# Tuning a minibinder against a Pseudomonas chemotaxis transducer

The target is a methyl-accepting chemotaxis transducer/sensory box protein from Pseudomonas syringae group genomosp. 2.

Target sequence: MDLHSLMAAIDRSQAMIEFDLEGNILRANTNFLDCVGYRLDEVQGRHHRMFCTPEHASSVEYATFWEKLGKGAFDEGQYKRLGKNGREIWLQATYNPVFDEQGNPFKVVKFATDVTQQRKTNAEYEGKVAAIDRSFAEHHRVRPERPRAQRQRKLPQGAGLSSG

Starting binder: MVLTREELEEFIERLHRDYRILAEEEMELAGLSLRLIVYEKPDGSVEAALILERRDGSFSVNEAEVRRR

Predicted complex (target, then binder):
């Protein structure tokens, strides 16, 4: 497979968006733009917070998230985001700092997969069961912070219903 | 997902065992050195896994279905 065919496979599989260290949008590929429902000219130069609820965007957690990324940390999880017209989407994503030759970070690259449909399918099943256990729904709205004192059993391994 | 080196080796081994590998290449993208594996599942769908080694020695892996145009 030649390089052009590999790049096309990436562009049709991976949602990719690049940010400066402060979260301002530098560029995004077509797959990301399709995922969020915006054109490039509607996102370029704006801030990543445009994809977040106003409550999250103004939170200390959000500020800390970008502060850590700007210092070269990695992050990963499932994130509730907003697309055009407030459409709720869920992204399984990684945030990857890019380092220069001196070892300093200078941008952040996000690779994401839209898992909204998988979560809706799981939620439909869980909705039929969730008359009994409402706590499961809380884990799907935000990437959980690690509770410092909590025992971390991985979520029950019922068929992806416990992922994220 | 984030994997140790051992977990990554197991992940790649499973792809090779269970699926038909269509491509496997190392490349530069957006300033990142990454490995791309493209594979066909038994149901005929095609997926791509992007693999990046992090500075702490762990691996970031992103899997997604390759969309039709």
């Amino acid at each position: 497979m030649d390089l052009h065919s590999l790049m096309a496979a990436i562009d049709r599989s991976q949602a990719m968006i690049e940010f400066d260290l402060e979260g301002n949008i530098l560029r995004a590929n077509t797959n990301f733009l399709d995922c969020v429902g915006y054109r490039l000219d509607e996102v370029q130069g704006r801030h990543h917070r445009m994809f977040c609820t106003p409550e999250h965007a103004s939170s200390v957690e959000y500020a800390t998230f970008w502060e850590k990324l700007g210092k070269g940390a990695f992050d990963e999880g499932q994130y509730k985001r907003l697309g055009k017209n407030g459409r709720e989407i869920w992204l399984q994503a990684t945030y990857n700092p890019v380092f220069d030759e001196q070892g300093n970070p200078f941008k952040v690259v996000k690779f994401a997969t839209d898992v909204t449909q998988q979560r809706k399918t799981n939620a439909e099943y869980e909705g039929k069961v969730a008359a009994i256990d409402r706590s499961f729904a809380e884990h799907h709205r935000v990437r959980p912070e690690r509770p410092r004192a909590q025992r971390q059993r991985k979520l029950p391994q019922g068929a992806g219903l416990s992922s994220g | 997902m984030v994997l140790t080196r051992e977990e990554l080796e197991e992940f790649i081994e499973r792809l090779h065992r269970d699926y038909r590998i269509l491509a496997e290449e190392e490349m530069e993208l957006a300033g990142l050195s990454l490995r791309l594996i493209v594979y066909e599942k038994p149901d005929g769908s095609v997926e791509a896994a992007l693999i990046l080694e992090r500075r702490d020695g762990s691996f970031s892996v992103n899997e997604a279905e390759v969309r039709r145009r």

Every structure and every effect on binding described here comes from computation, not experiment.

## N62Q

N62Q leaves the predicted stability of the complex about the same. On the binder's fifth strand, N62 hydrogen-bonds to the target's Q14 and T94 and touches its F111. Glutamine, one carbon longer, bonds instead to the target backbone at Q92 and F111. The trade looks even, and the starting design remains the baseline.

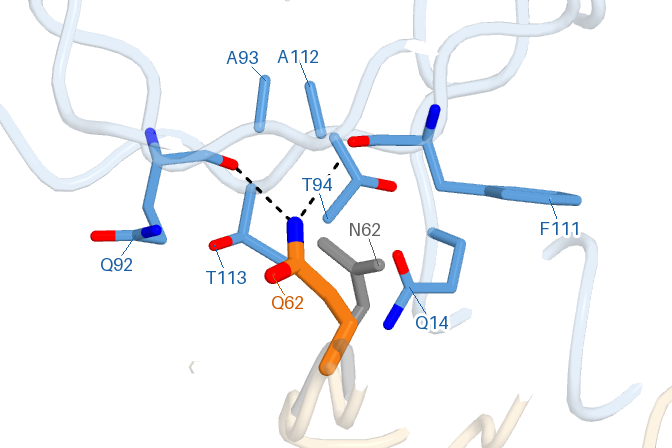
N62Q, with the old side chain in gray, the new one in orange, and target residues including Q14, Q92, T94 and F111 in blue. Here and below, any dashes link polar atoms that lie close in one sampled model; the text goes by what most predictions agree on, which may be fewer bonds.

## N62I and V66R

Basically, N62I with V66R pushes predicted binding sharply downward. Isoleucine still touches target F111 but cannot replace asparagine's side-chain hydrogen bonding. In the binder's tail, V66 rests against target R12 and S13, whereas arginine finds no steady partner, and neighboring R67 loses its bonds to target R12 and N31. Charge repulsion from R12 may contribute, but either change could be responsible.

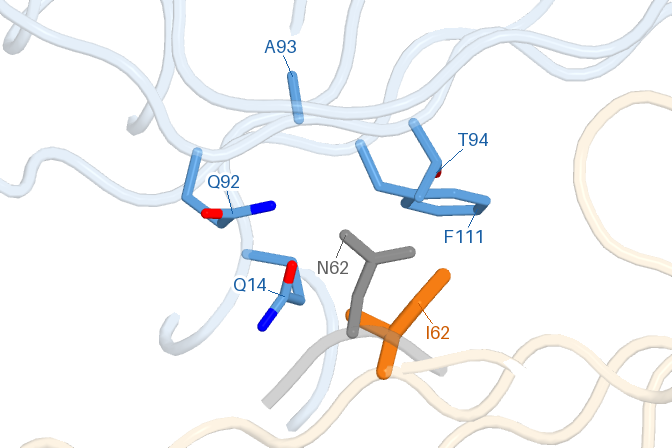
N62I beside target Q14, T94 and F111.

## R54S

On this prediction, R54S would make binding weaker. R54, on the binder's fourth strand, lies against the ring of target F74. Serine is probably too short to cover that ring and only grazes it. New contacts from binder V2 and L52 do not make up the difference.

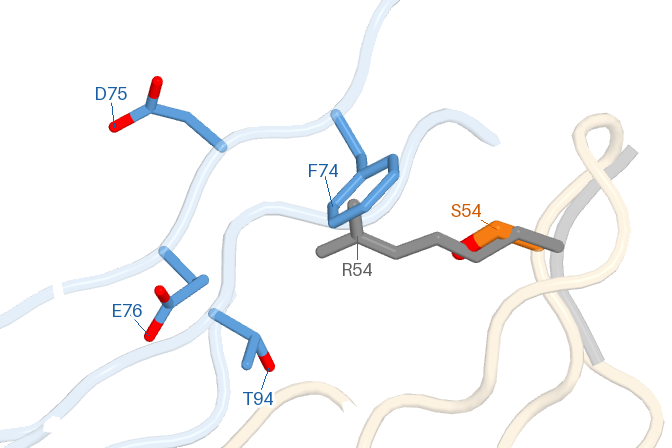
R54S near target F74, D75 and E76.

## A30I and R69V

Two changes are made to the binder, A30I and R69V, and the predicted outcome is a large decline. Loop residue A30 bonds through its backbone to target K107 and touches target V109. Isoleucine keeps neither interaction, and nearby M27 and L29 lose their hold on target I10. In the tail, valine actually gains contact with target R12. That points to crowding at position 30, though neither change is tested alone.

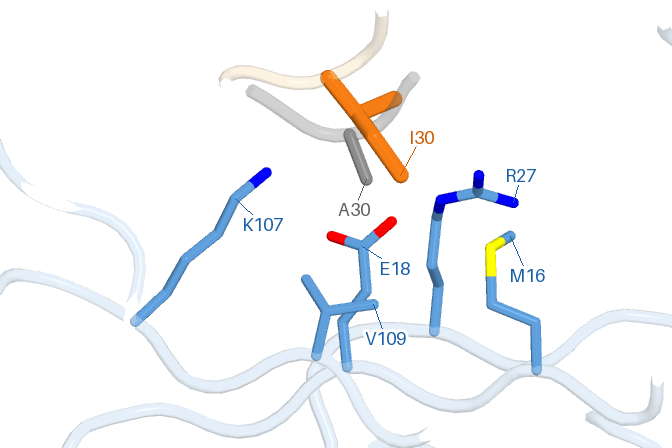
A30I among target M16, E18, K107 and V109.

## A64G

My reading of the prediction is that A64G strengthens binding. Alanine on the fifth strand touches target S13, while glycine only brushes S13, Q14 and T113. The contacts don't explain the gain, although removing a methyl group might let the strand settle more comfortably. This mutant becomes the baseline.

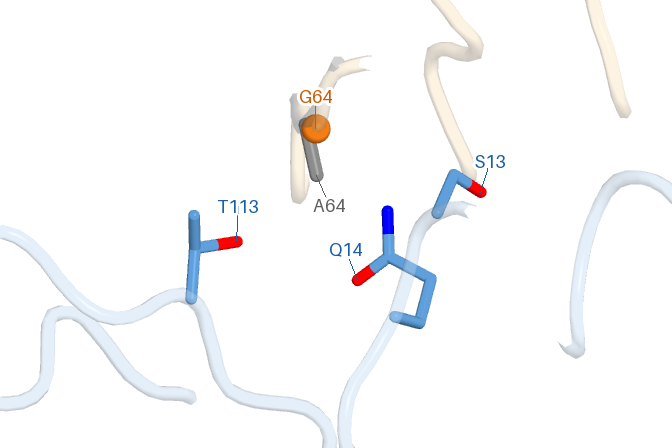
A64G beside target S13, Q14 and T113.

## L36V and N62Q

Following L36V and N62Q, predicted binding is enhanced. On the third strand, the smaller valine keeps leucine's contacts with L6 and I10 of the target's first helix. Q62 gives up target T94 and hydrogen-bonds to Q14 and the backbone of Q92. Since N62Q alone makes little difference in the starting design, valine, which favors strands, is the likelier contributor. Both changes are carried forward.

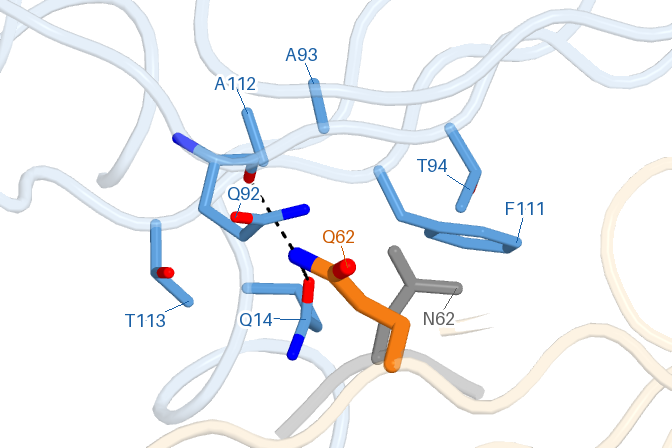
N62Q with target Q14, Q92, T94 and F111.

## V66W

V66W is predicted to destabilize the complex. In the baseline, this tail valine touches target A9 and R12. Tryptophan leaves R12 and reaches along the helix to L6 and M1, while binder V38 loses its own contact with that methionine. The big ring may disturb as much as it adds.

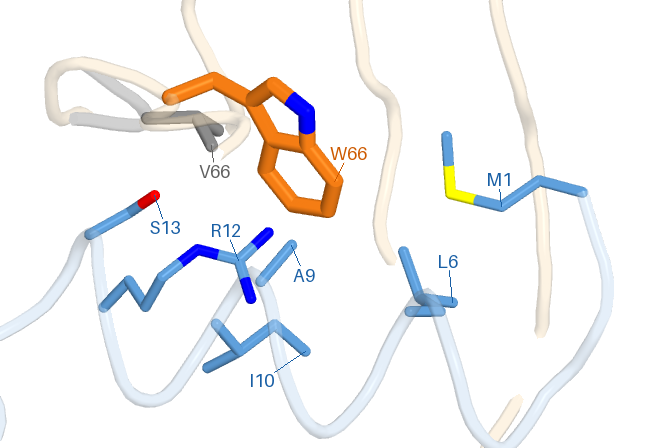
V66W alongside target M1, L6, A9 and R12.

## M27V

Basically, M27V moves predicted binding almost nowhere. Methionine on the second strand spans target L6, M7 and I10, and valine reaches only M7. The longer reach appears dispensable, but shortening it brings no clear benefit, so the baseline keeps methionine.

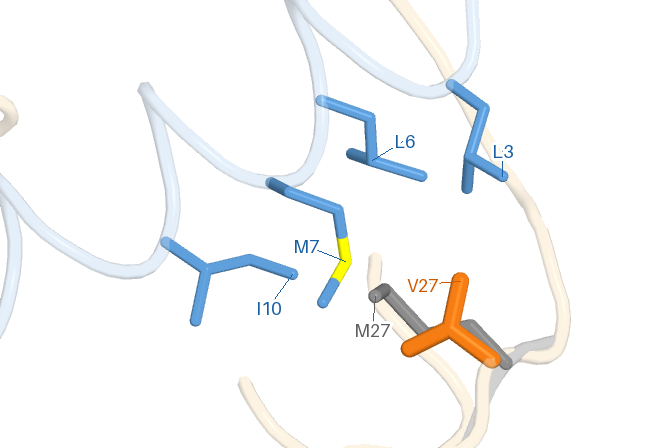
M27V facing target L3, L6, M7 and I10.

## A23I and L50W

On this prediction, A23I with L50W would make binding much weaker. On the second strand, isoleucine keeps alanine's contact with target M1 and adds L6. On the fourth, tryptophan retains leucine's target partners I10, Q14 and F111 and adds a hydrogen bond to S13. Elsewhere, binder V2 loses its bond to target E76, and V38 slips off target M1. Extra bulk at either site may keep the sheet from seating well.

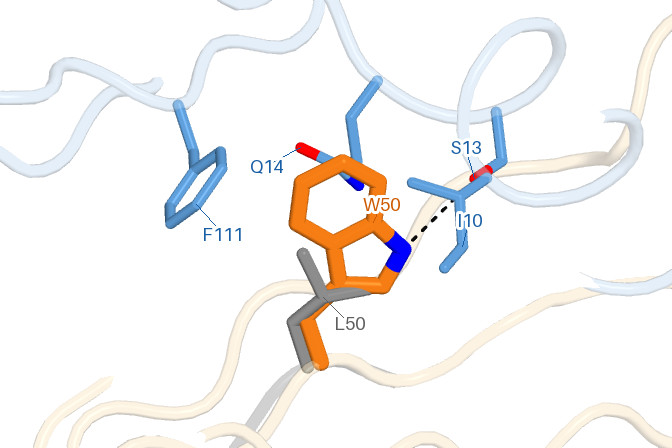
L50W among target I10, S13, Q14 and F111.

## L34G and R55A

The binder receives L34G and R55A, and the outcome is a steep decline in computed binding. L34 on the third strand touches target F111, and R55 in a loop lies against target F99. Neither replacement holds a steady contact, and glycine may also loosen the strand. The pair leaves open which loss matters more.

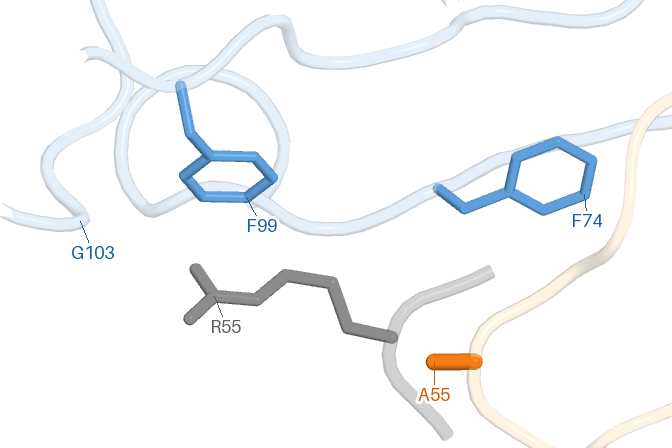
R55A near target F74, F99 and G103.

## L50F

Going by the prediction, my guess is that L50F weakens binding. Phenylalanine meets the same target residues as leucine, I10, Q14 and F111, but binder V36 loses touch with target L6. A flat, rigid ring seems to fit this spot less well than a branched aliphatic side chain.

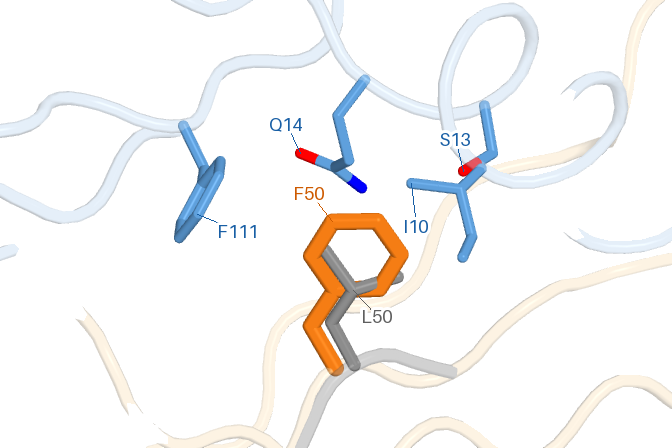
L50F among target I10, S13, Q14 and F111.

## L29F

Following L29F, modelled binding is essentially unaltered. On the second strand, the baseline's L29 touches target M16 and F111, and phenylalanine extends that to M7 and I10. There appears to be room for a ring here, but the extra contact brings no clear reward, and leucine stays.

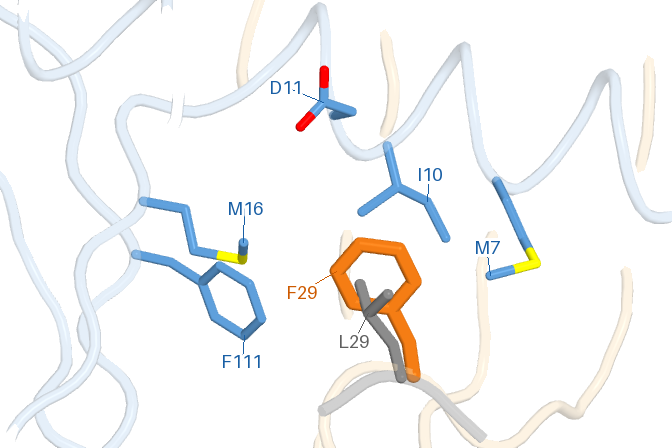
L29F with target M7, I10, M16 and F111.

## A23Y and L50N

The predicted outcome of A23Y with L50N is a much less stable complex. Tyrosine adds target L6 to alanine's contact with target M1. Asparagine, however, hardly reaches target I10, Q14 and F111, all of which leucine covers. A short polar group in this largely greasy spot is a plausible cause, though bulk at position 23 could also cost something.

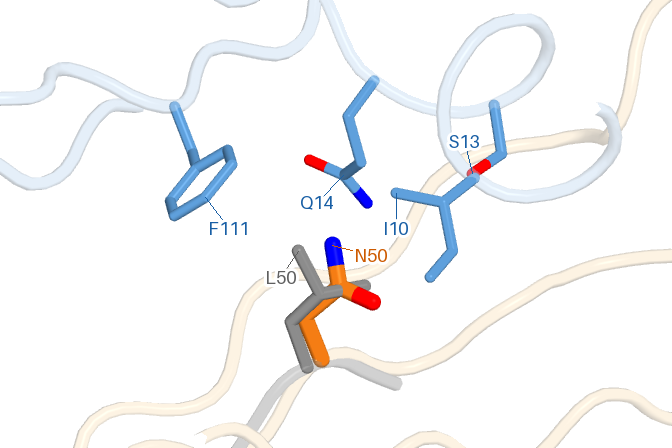
L50N among target I10, S13, Q14 and F111.

## L29K

Basically, L29K leaves expected binding about where it is. Lysine gives up target F111, stays against M16 and forms a salt bridge with target D11. The charge pair may offset the lost hydrophobic contact, as one might expect at the rim of an interface. The change is not kept.

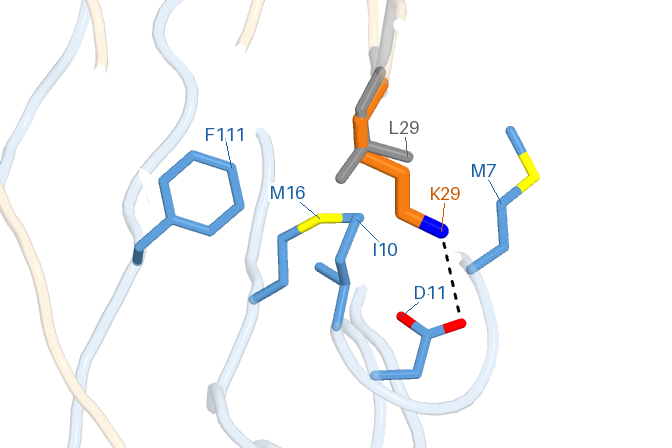
L29K near target D11, M16 and F111.

## L32F and R55E

On this prediction, L32F with R55E would make binding far weaker. L32 on the third strand nestles among target N96, V98, V109 and F111. Phenylalanine keeps these and adds P97, but binder L34 loses target F111. Glutamate reverses the charge at position 55 and lets go of target F99. Either could hurt, and a new salt bridge from binder R69 to target D34 does not rescue the mutant.

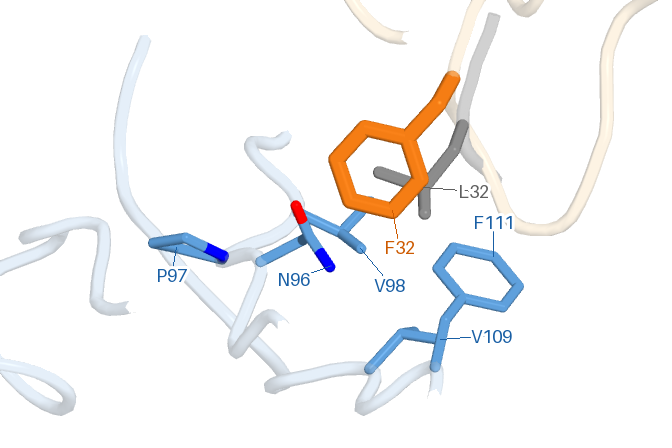
L32F against target N96, P97, V98, V109 and F111.

## L32F and R55F

This time the changes are L32F and R55F, and the outcome is again a large predicted decline. F55 preserves arginine's contact with target F99, while F32 again adds target P97. Binder L34 once more loses target F111, and A30 loses its bond to target K107. The shared pattern suggests that a ring at position 32 displaces its neighbors, but both mutants also lack R55, so the cause remains uncertain.

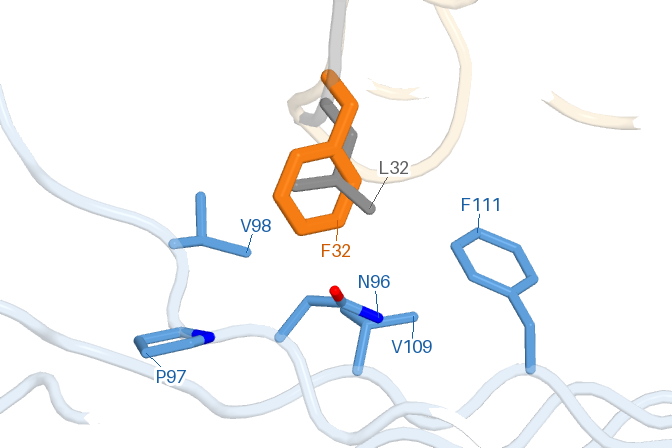
L32F beside target N96, V98, V109 and F111.

## E25I

My expectation from the prediction is that E25I greatly weakens binding. Both side chains at this second-strand position touch target L6, so a hydrophobic one might look like an upgrade. Yet binder V36 loses its contact with that leucine, and R69 comes away from target R12. Isoleucine branches close to the backbone and may crowd the helix, though the contacts hardly explain so large a drop.

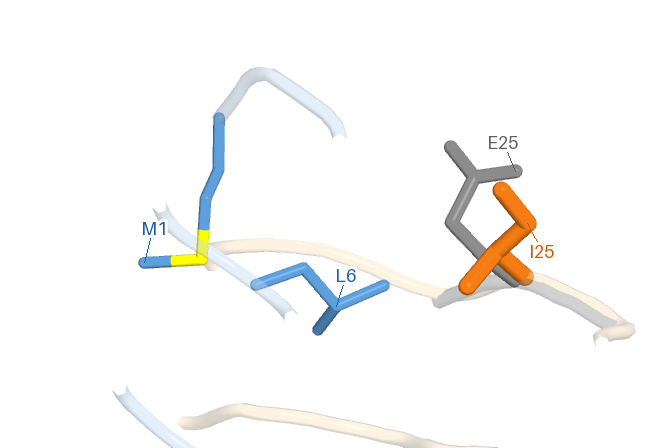
E25I next to target M1 and L6.

## R54N

Following R54N, computed binding is enhanced. Asparagine keeps arginine's contact with target F74, and binder V2 and D56 now join it at the ring, although V2 loses its bond to target E76. The V2 contact also appears with serine, so it is unlikely to be enough alone. Asparagine may be long enough to reach F74 yet compact enough to let D56 approach. This mutant is the new baseline.

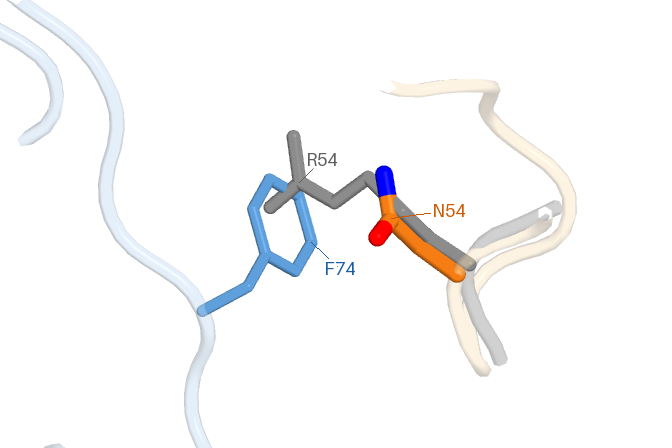
R54N beside target F74.

## Q62N

Q62N leaves the predicted stability of the complex about unchanged. Restoring asparagine swaps hydrogen bonds with target Q14 and Q92 for bonding to T94, while contact with F111 persists. Either amide seems to serve, which supports L36V as the source of the earlier paired gain. The baseline keeps Q62.

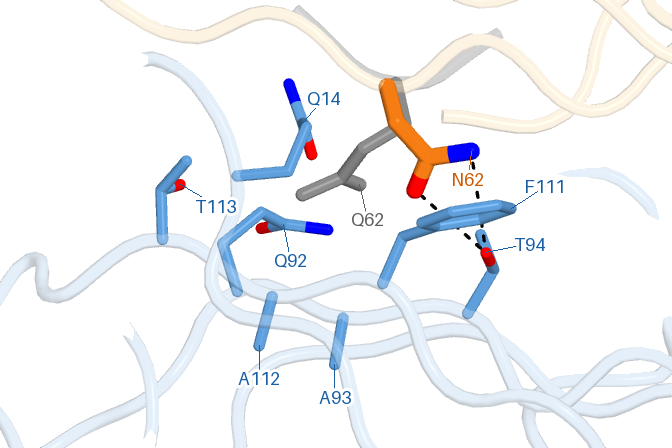
Q62N with target Q14, Q92, T94 and F111.

## The design with L36V, R54N, N62Q and A64G

The best design carries L36V, R54N, N62Q and A64G. Its predicted binding is far better than the starting design's, and its interface is modelled with confidence.

Final binder: MVLTREELEEFIERLHRDYRILAEEEMELAGLSLRVIVYEKPDGSVEAALILENRDGSFSVQEGEVRRR

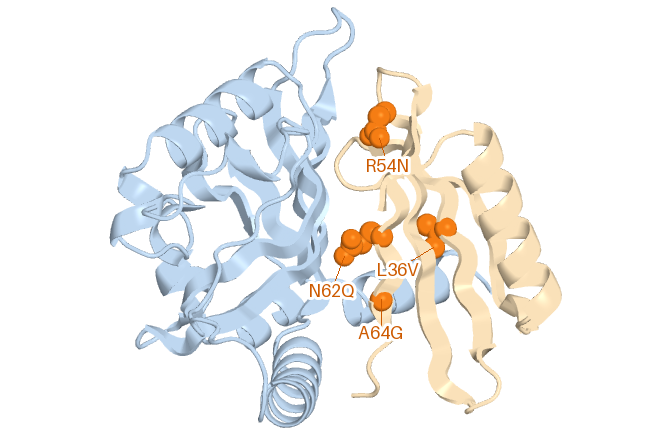
The final complex, with the target in pale blue, the binder in pale orange, and side chains that differ from the start as orange spheres.

## What this target wants from a binder

The predictions favor a sheet that lays medium-sized aliphatic side chains over the target's L6, I10, V109 and F111. On the binder, that means leucine at 50, probably leucine at 32 and 34, and valine at 36. Positions 27 and 29 are more forgiving, with 27 accepting valine and 29 either phenylalanine or lysine.

Around that center, they favor an amide at binder position 62 for hydrogen bonding, asparagine at 54 against target F74, glycine at 64, and glutamate over isoleucine at 25. The best design also keeps A30 bonded to target K107 and R55 against target F99, though the evidence for both comes from paired changes. In its tail, V66 and the backbone of R67 hold target R12.

The predictions argue against aromatic rings at 50 and 66 and against trimming 54 to serine. With less certainty, they also disfavor extra bulk at 23, 30 or 32, glycine at 34, a polar residue at 50 and a hydrophobic one at 62. Every predicted improvement here involves a smaller side chain, so a close fit appears to matter more to this target than added contact.